# Fitting a minibinder to the polar and aromatic faces of ribonuclease H

How does one small protein satisfy two kinds of chemistry at once? This site on an animal ribonuclease H places arginines, amides and exposed backbone beside a patch of aromatic rings. Polar groups need well-placed partners to repay the loss of their water, while rings need close packing. An 86-residue helical minibinder has to supply both.

Target sequence: MGEYVVVYTDGCCCGNGRRRARAGIGVYWGPGHPLNVGMRLPGRQTNQRAEIHAACKAIAQARAQNITKLALYTDSMFTINGITSWVQGWKENGWRTSTGKAVTNKEDFMELDRLVQGVDVRWVLRAEKPGNSGAARPACQEQLKLLVLETRLLCLWKS

Starting binder: MTRRDRARALVREAREVIRRYGPLGGPGSPYLERLLDEPADDAEDVENLVENVPDSPQARAWMDELMPRMEALIVAIEARAAELQQ

A model of the two together, with the target as the first chain:
Amino acid sequence: MGEYVVVYTDGCCCGNGRRRARAGIGVYWGPGHPLNVGMRLPGRQTNQRAEIHAACKAIAQARAQNITKLALYTDSMFTINGITSWVQGWKENGWRTSTGKAVTNKEDFMELDRLVQGVDVRWVLRAEKPGNSGAARPACQEQLKLLVLETRLLCLWKS
Amino acid sequence: MTRRDRARALVREAREVIRRYGPLGGPGSPYLERLLDEPADDAEDVENLVENVPDSPQARAWMDELMPRMEALIVAIEARAAELQQ
């Protein structure tokens, strides 16, 4: 049995829902890992897009490294529920809501769905925030939060 | 009033509170900035559950988690905004 490679992802959006929204993504593979990244979210700035695209970045990196079994840690129930439950139904109905409008985040989930093809991704929900967890957090999750937090704070000051 | 109607109303309320008190935020008010972002994130999730996702026990359970949290955050934002405007 091949090993599952572990990756941690996070997305954030400072000022989400406001005109000055600024979002970033973080991907953490381990201490000092050359693929660790903290970067601005391209395109429309929302928290939901940031969470989806943090996962997209991690999976794209995994594919480039020929990793075929990936354990992906995210605190985004939205991303997990979307890719594991909702996308199948949306693909069957042409990505439409019950009122006939295009599903919000259609393009984002289409990209994630494309990227997971050919990779065995196990989605793992991690605790959302340091102060909200009743369980101890792994040290690597704290490093991921630092990468993403810096992006969030800088967004507010560089508006 | 249906659960979905209540959820839509709460999303509107959260966004109005964010619009009203957002200008008090910024780097000099990091606590208020954090308070404003949390219900904004939750409102996006509730809106997705209401508008994009078929009803299901999973969707209802998640809304039951999110909606009381949003209500509490709205109260906290109003309280912090009142302190800053004194």

All structures and binding changes here come from computation, with nothing measured at the bench. Each variant is built on, and compared with, the best design so far, called the incumbent.

The binder's second helix runs along the site, from the target's Arg18 and Asn16, past Gln48, to Phe78, Trp86 and Trp90. The third helix also reaches the aromatic patch.

## The second helix and the Asn16 loop

The first variant combines Glu44→Ala and Arg69→Ile. The binder's Glu44 hydrogen-bonds to the target's Asn16 and Gln48, while its Arg69 has no steady partner. The predicted effect is strongly negative, and no reliable bound arrangement emerges. Losing the glutamate's polar reach is a plausible cause, though the two substitutions cannot be separated.

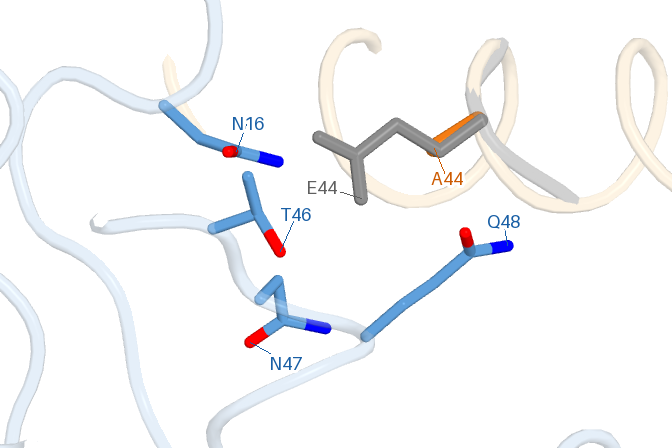
Glu44→Ala, overlaid on the earlier pose near the target's Asn16 and Gln48, with the old side chain gray, the new one orange and target residues blue. In every panel, a dashed line is a polar contact in that particular model; some don't hold up in repeat predictions, and the text doesn't count them.

Asp41→Asn alters a binder residue that hydrogen-bonds to the target's Asn16 and rests against Asn47. This substitution is expected to reduce affinity. The similarly sized amide keeps both interactions, so the contacts leave the loss unexplained.

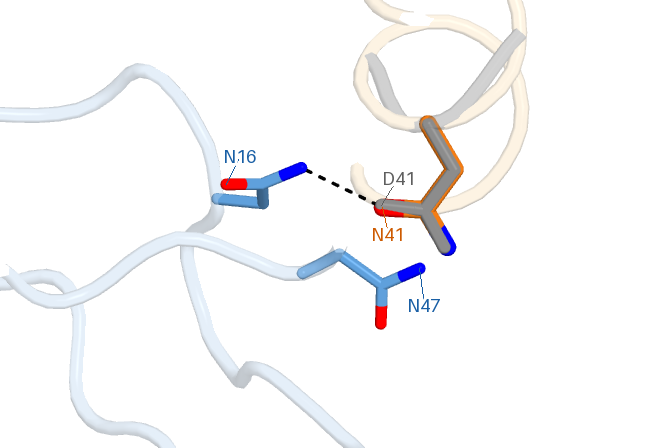
Asp41→Asn beside the target's Asn16 and Asn47.

Next come Gly22→Ser, at a first-helix position that grazes the target's Arg18, and Glu44→Arg, at the partner of its Asn16 and Gln48. Together they are predicted to impair binding severely, leaving no dependable pose. Reversing a charge amid so many hydrogen bonds looks costly, but the serine may contribute too.

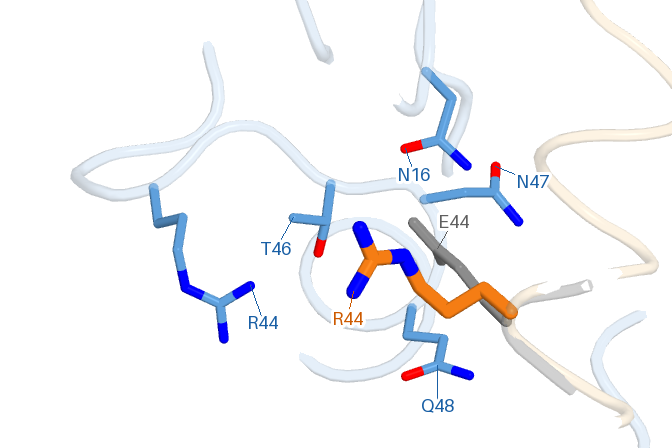
Glu44→Arg among the target's Asn16, Arg44, Thr46 and Gln48.

Glu38→Tyr replaces a binder side chain that has no lasting contact with the target. Predicted affinity drops sharply. The tyrosine finds no steady partner either, so direct contacts offer no explanation, and the starting design remains the incumbent.

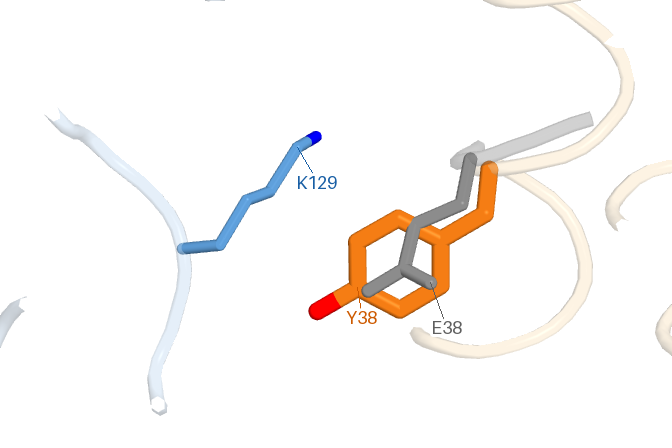
Glu38→Tyr with the target's Lys129.

## From Asn47 to the aromatic patch

The binder's Asn48 packs against the target's Phe78, and Asn48→Ser shortens it. The predicted effect is strongly positive, making this the new incumbent. Serine keeps the Phe78 contact and adds a hydrogen bond to the target's Gln48. One turn away, the binder's Glu44 gains bonds to the target's Thr46 and the backbone of Asn47, although some packing on Arg18 and Val103 is lost. A compact hydroxyl probably lets the helix settle better where polar and aromatic surfaces meet.

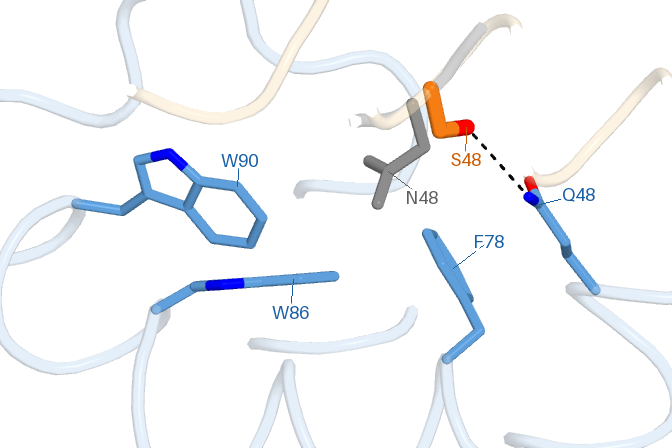
Asn48→Ser near the target's Gln48, Phe78, Trp86 and Trp90.

With Ser48 in place, Asp41→Gln lengthens the binder side chain that meets the target's Asn16 and Asn47. It is predicted to impair binding. Glutamine still leans on Asn47 but loses the hydrogen bond to Asn16, suggesting that the extra methylene carries its polar end out of position.

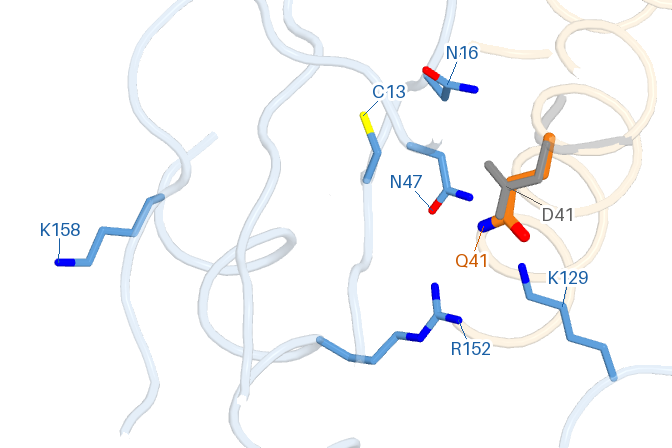
Asp41→Gln with target residues including Asn16, Asn47 and Arg152.

Another variant pairs Asp41→Asn with Asn52→Asp. In the incumbent, Asp41 contacts the target's Asn16 and Asn47, while Asn52 packs on Thr97 and hydrogen-bonds to Thr104. The pair is expected to enhance affinity, and both substitutions are carried forward.

Asn41 preserves the old contacts. Asp52 does too, while adding packing on the target's Val103, a hydrogen bond to the Thr104 backbone and a main-chain bond to Trp90. A carboxylate is well suited to accepting bonds from both a hydroxyl and a backbone NH. Since Asn41 alone was unfavorable earlier, Asp52 is the likelier contributor, but it is never tested alone and the background has changed.

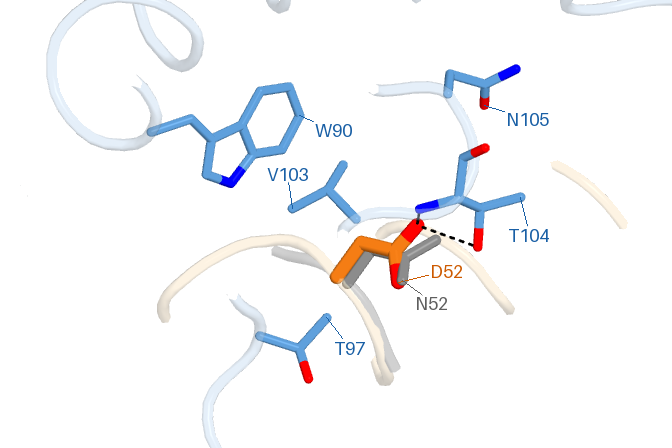
Asn52→Asp among the target's Trp90, Thr97, Val103 and Thr104.

## The rim of the site

Glu38→Gln and Pro54→Asp change a binder residue with no steady partner and one that brushes the target's Trp90. The predicted effect is essentially neutral, so the incumbent stays. Neither new side chain holds a contact, though the binder's Gln58 picks up a hydrogen bond to the target's Ser85. This tolerance hints that the earlier Tyr38 result involved more than a lost charge.

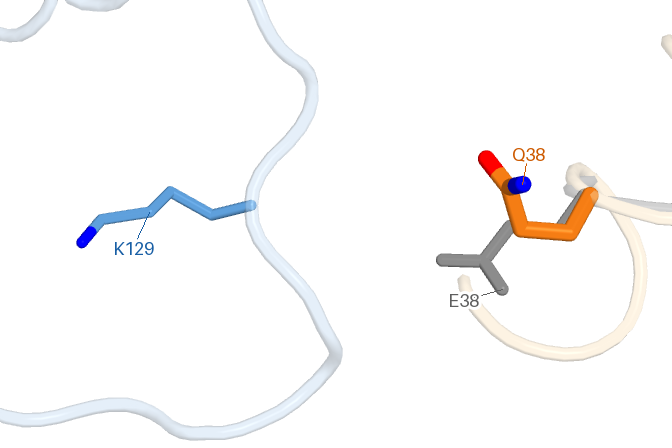
Glu38→Gln with the target's Lys129.

Gly22→Ala and Ala72→Val each add a little bulk. The binder's Gly22 only skims the target's Arg18, and Ala72, in the third helix, makes no steady target contact. The combination is predicted to improve binding and becomes the incumbent. Ala22 now packs on Arg18, as the binder's Ile18 lets go, while Val72 stays off the target. Alanine offers a methyl group and favors helices more than glycine does, but an indirect contribution from valine remains possible.

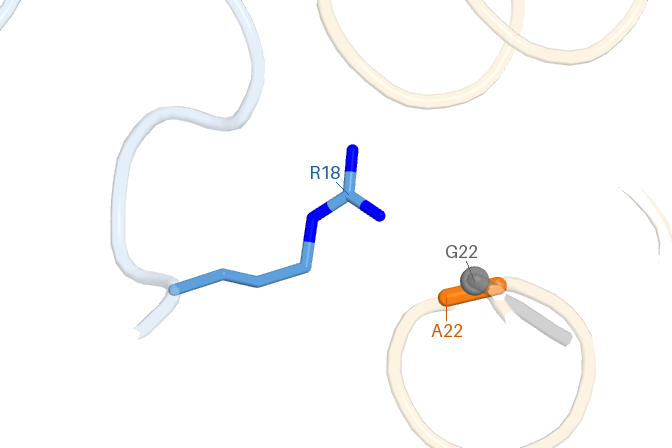
Gly22→Ala beside the target's Arg18.

## Around Gln48 and Glu128

Glu44→Tyr and Arg69→Tyr bring in two rings. By now the binder's Glu44 hydrogen-bonds to the target's Asn16, Thr46 and Gln48, and its Arg69 forms a salt bridge with Glu128. This variant is expected to reduce affinity. Tyr44 lies against the target's Asn16, Gly17 and Gln48, retaining only its main-chain hydrogen bond, and Tyr69 packs on Pro130. The added packing apparently fails to repay the lost polar interactions, though the cost cannot be divided between the positions.

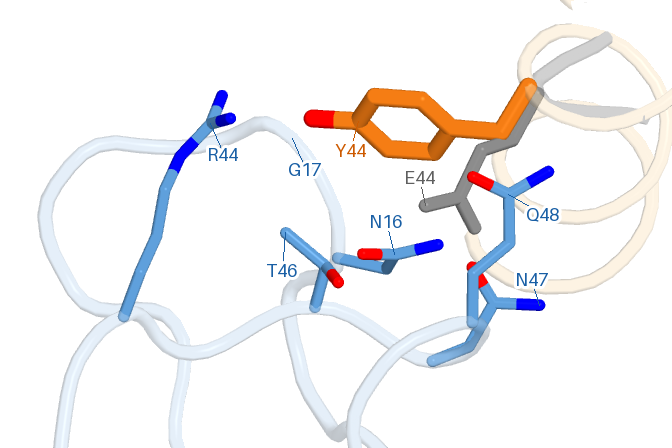
Glu44→Tyr near the target's Asn16, Gly17, Thr46 and Gln48.

Asp45→Ser trims a binder side chain that hydrogen-bonds to the target's Gln48. Here the predicted effect is negative. Serine hardly reaches Gln48, and extra packing on the target's Arg18 elsewhere does not rescue the variant. Aspartate seems to have the length and accepting oxygens that this amide needs.

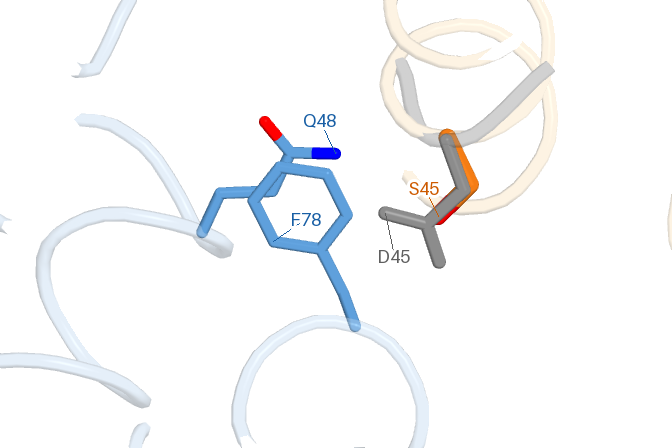
Asp45→Ser beside the target's Gln48 and Phe78.

Arg69→Lys keeps the positive charge of the binder residue paired with the target's Glu128. Predicted binding is about the same, and arginine is retained. Lysine makes only glancing contact with Glu128, which suggests that a firm salt bridge adds little here, or that a nearby charge is enough.

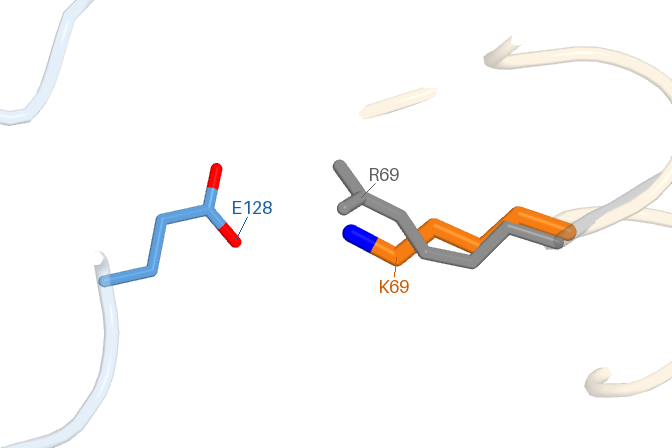
Arg69→Lys opposite the target's Glu128.

Asp45→Glu extends the binder's partner for the target's Gln48, while Glu51→Pro replaces a residue in light contact with Thr97. A large reduction in affinity is expected. Glu45 packs on the target's Gln48 and Phe78 without the hydrogen bond, Pro51 merely brushes Thr97 and Ser98, and the binder's Trp62 loses Phe78 and Trp86. Proline lacks the backbone NH that a helix relies on, so distortion is plausible, as is a poor fit for the longer acid.

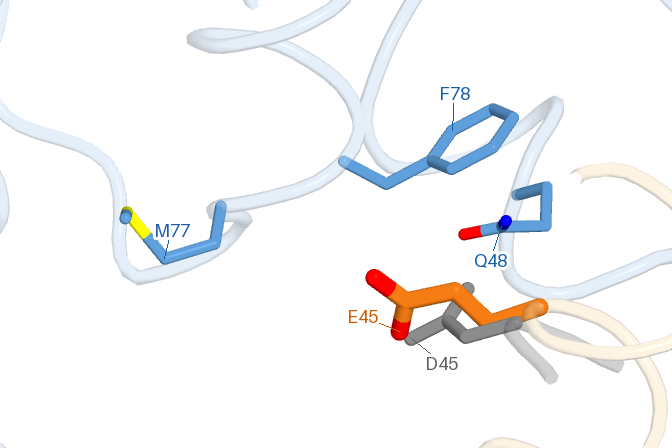
Asp45→Glu near the target's Gln48, Met77 and Phe78.

## Thr46, the Asn16 loop and the third helix

Glu44→Arg now appears alone, replacing the binder's link to the target's Asn16, Thr46 and Gln48. The substitution is predicted to impair binding. Arginine still hydrogen-bonds to Asn16 but loses the bonds to Thr46 and the Gln48 backbone, and it sits close to the target's own Arg44. Charge repulsion probably adds to the cost. A need for an acidic acceptor would also fit the alanine and tyrosine variants.

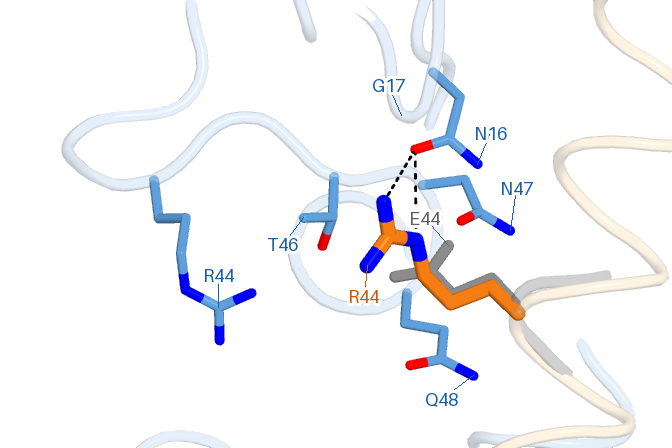
Glu44→Arg with the target's Asn16, Arg44, Thr46 and Gln48.

Ala40→Gly removes a binder methyl group that rests on the target's Asn16, and Arg69→Tyr replaces the partner of its Glu128. The predicted effect is severely negative, with no trustworthy model of the complex. Glycine could both sacrifice packing and loosen the main binding helix, but the tyrosine's share is unknown.

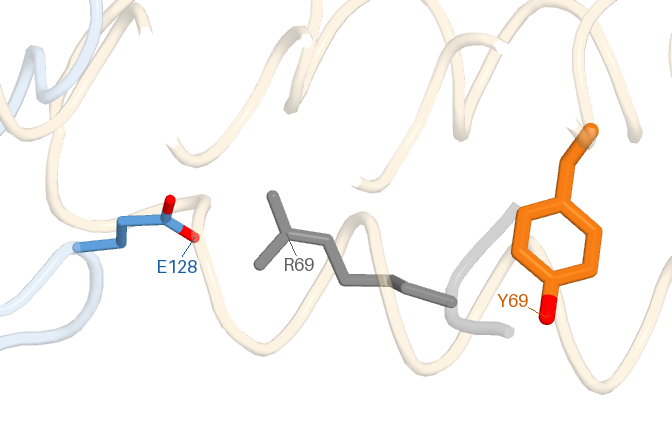
Arg69→Tyr, overlaid on the earlier pose beside the target's Glu128.

Ala40→Met enlarges that same neighbor of the target's Asn16, alongside Gln58→His at a binder position just touching Ser85. These substitutions are expected to reduce affinity. Met40 packs on the target's Asn16 and Gly17, His58 has no steady partner, and the binder's Glu44 loses its bonds to Thr46 and the Gln48 backbone. The bulkier side chain may nudge the helix out of place, although histidine's role is not isolated.

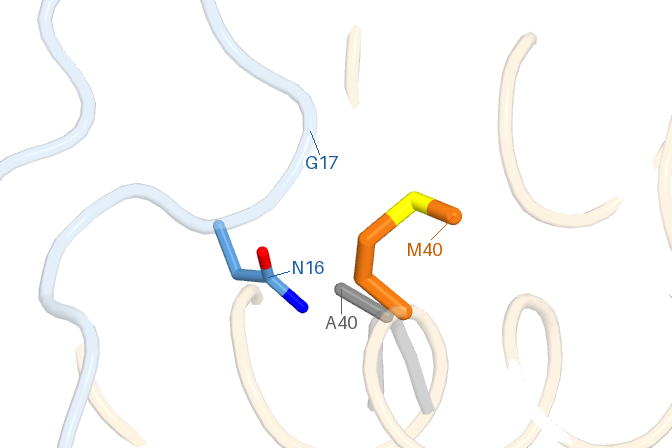
Ala40→Met against the target's Asn16 and Gly17.

## What this target asks of a binder

The best design carries Gly22→Ala, Asp41→Asn, Asn48→Ser, Asn52→Asp and Ala72→Val. It is predicted to bind much better than the starting design, with a confidently modelled interface.

Final binder: MTRRDRARALVREAREVIRRYAPLGGPGSPYLERLLDEPANDAEDVESLVEDVPDSPQARAWMDELMPRMEVLIVAIEARAAELQQ

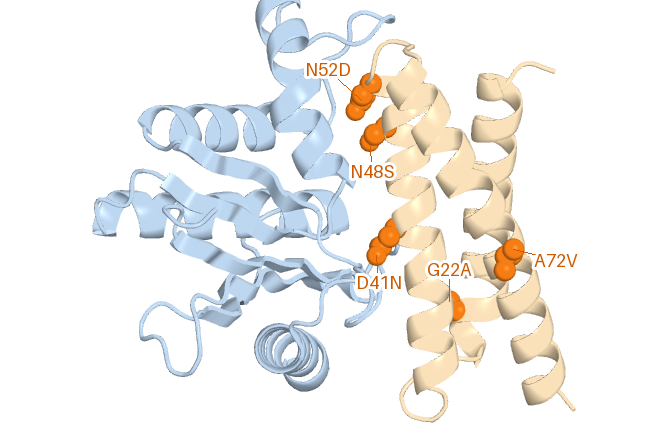
The final complex, with the target pale blue, the binder pale orange and the side chains that differ from the start as orange spheres.

The predictions favor closely fitted polar side chains along the binder's second helix. Glu44 engages the target's Asn16, Thr46 and Gln48, while Asp45 and a small Ser48 also bond to Gln48. Position 41 suits a short side chain that reaches the target's Asn16, with no evidence that asparagine beats aspartate. Asp52 against the target's Thr104, and alanines at binder positions 22 and 40, are supported only by paired substitutions.

Other contacts persist without having been tested. The binder's Glu33 and Asp37 pair with the target's Arg18, with Asp37 also reaching Arg152. Its hydrophobic Leu49, Val53 and Trp62 cover the target's Met77, Phe78 and Trp86. At the edge, binder position 69 accepts arginine or lysine.

The predictions argue against arginine at binder position 44, glutamine at 41, serine at 45 and tyrosine at 38. More tentatively, they discourage other replacements for Glu44, a longer acid at 45, bulk at 40, and glycine or proline within the second helix. Across these variants, extra packing is a poor trade for a well-placed hydrogen bond.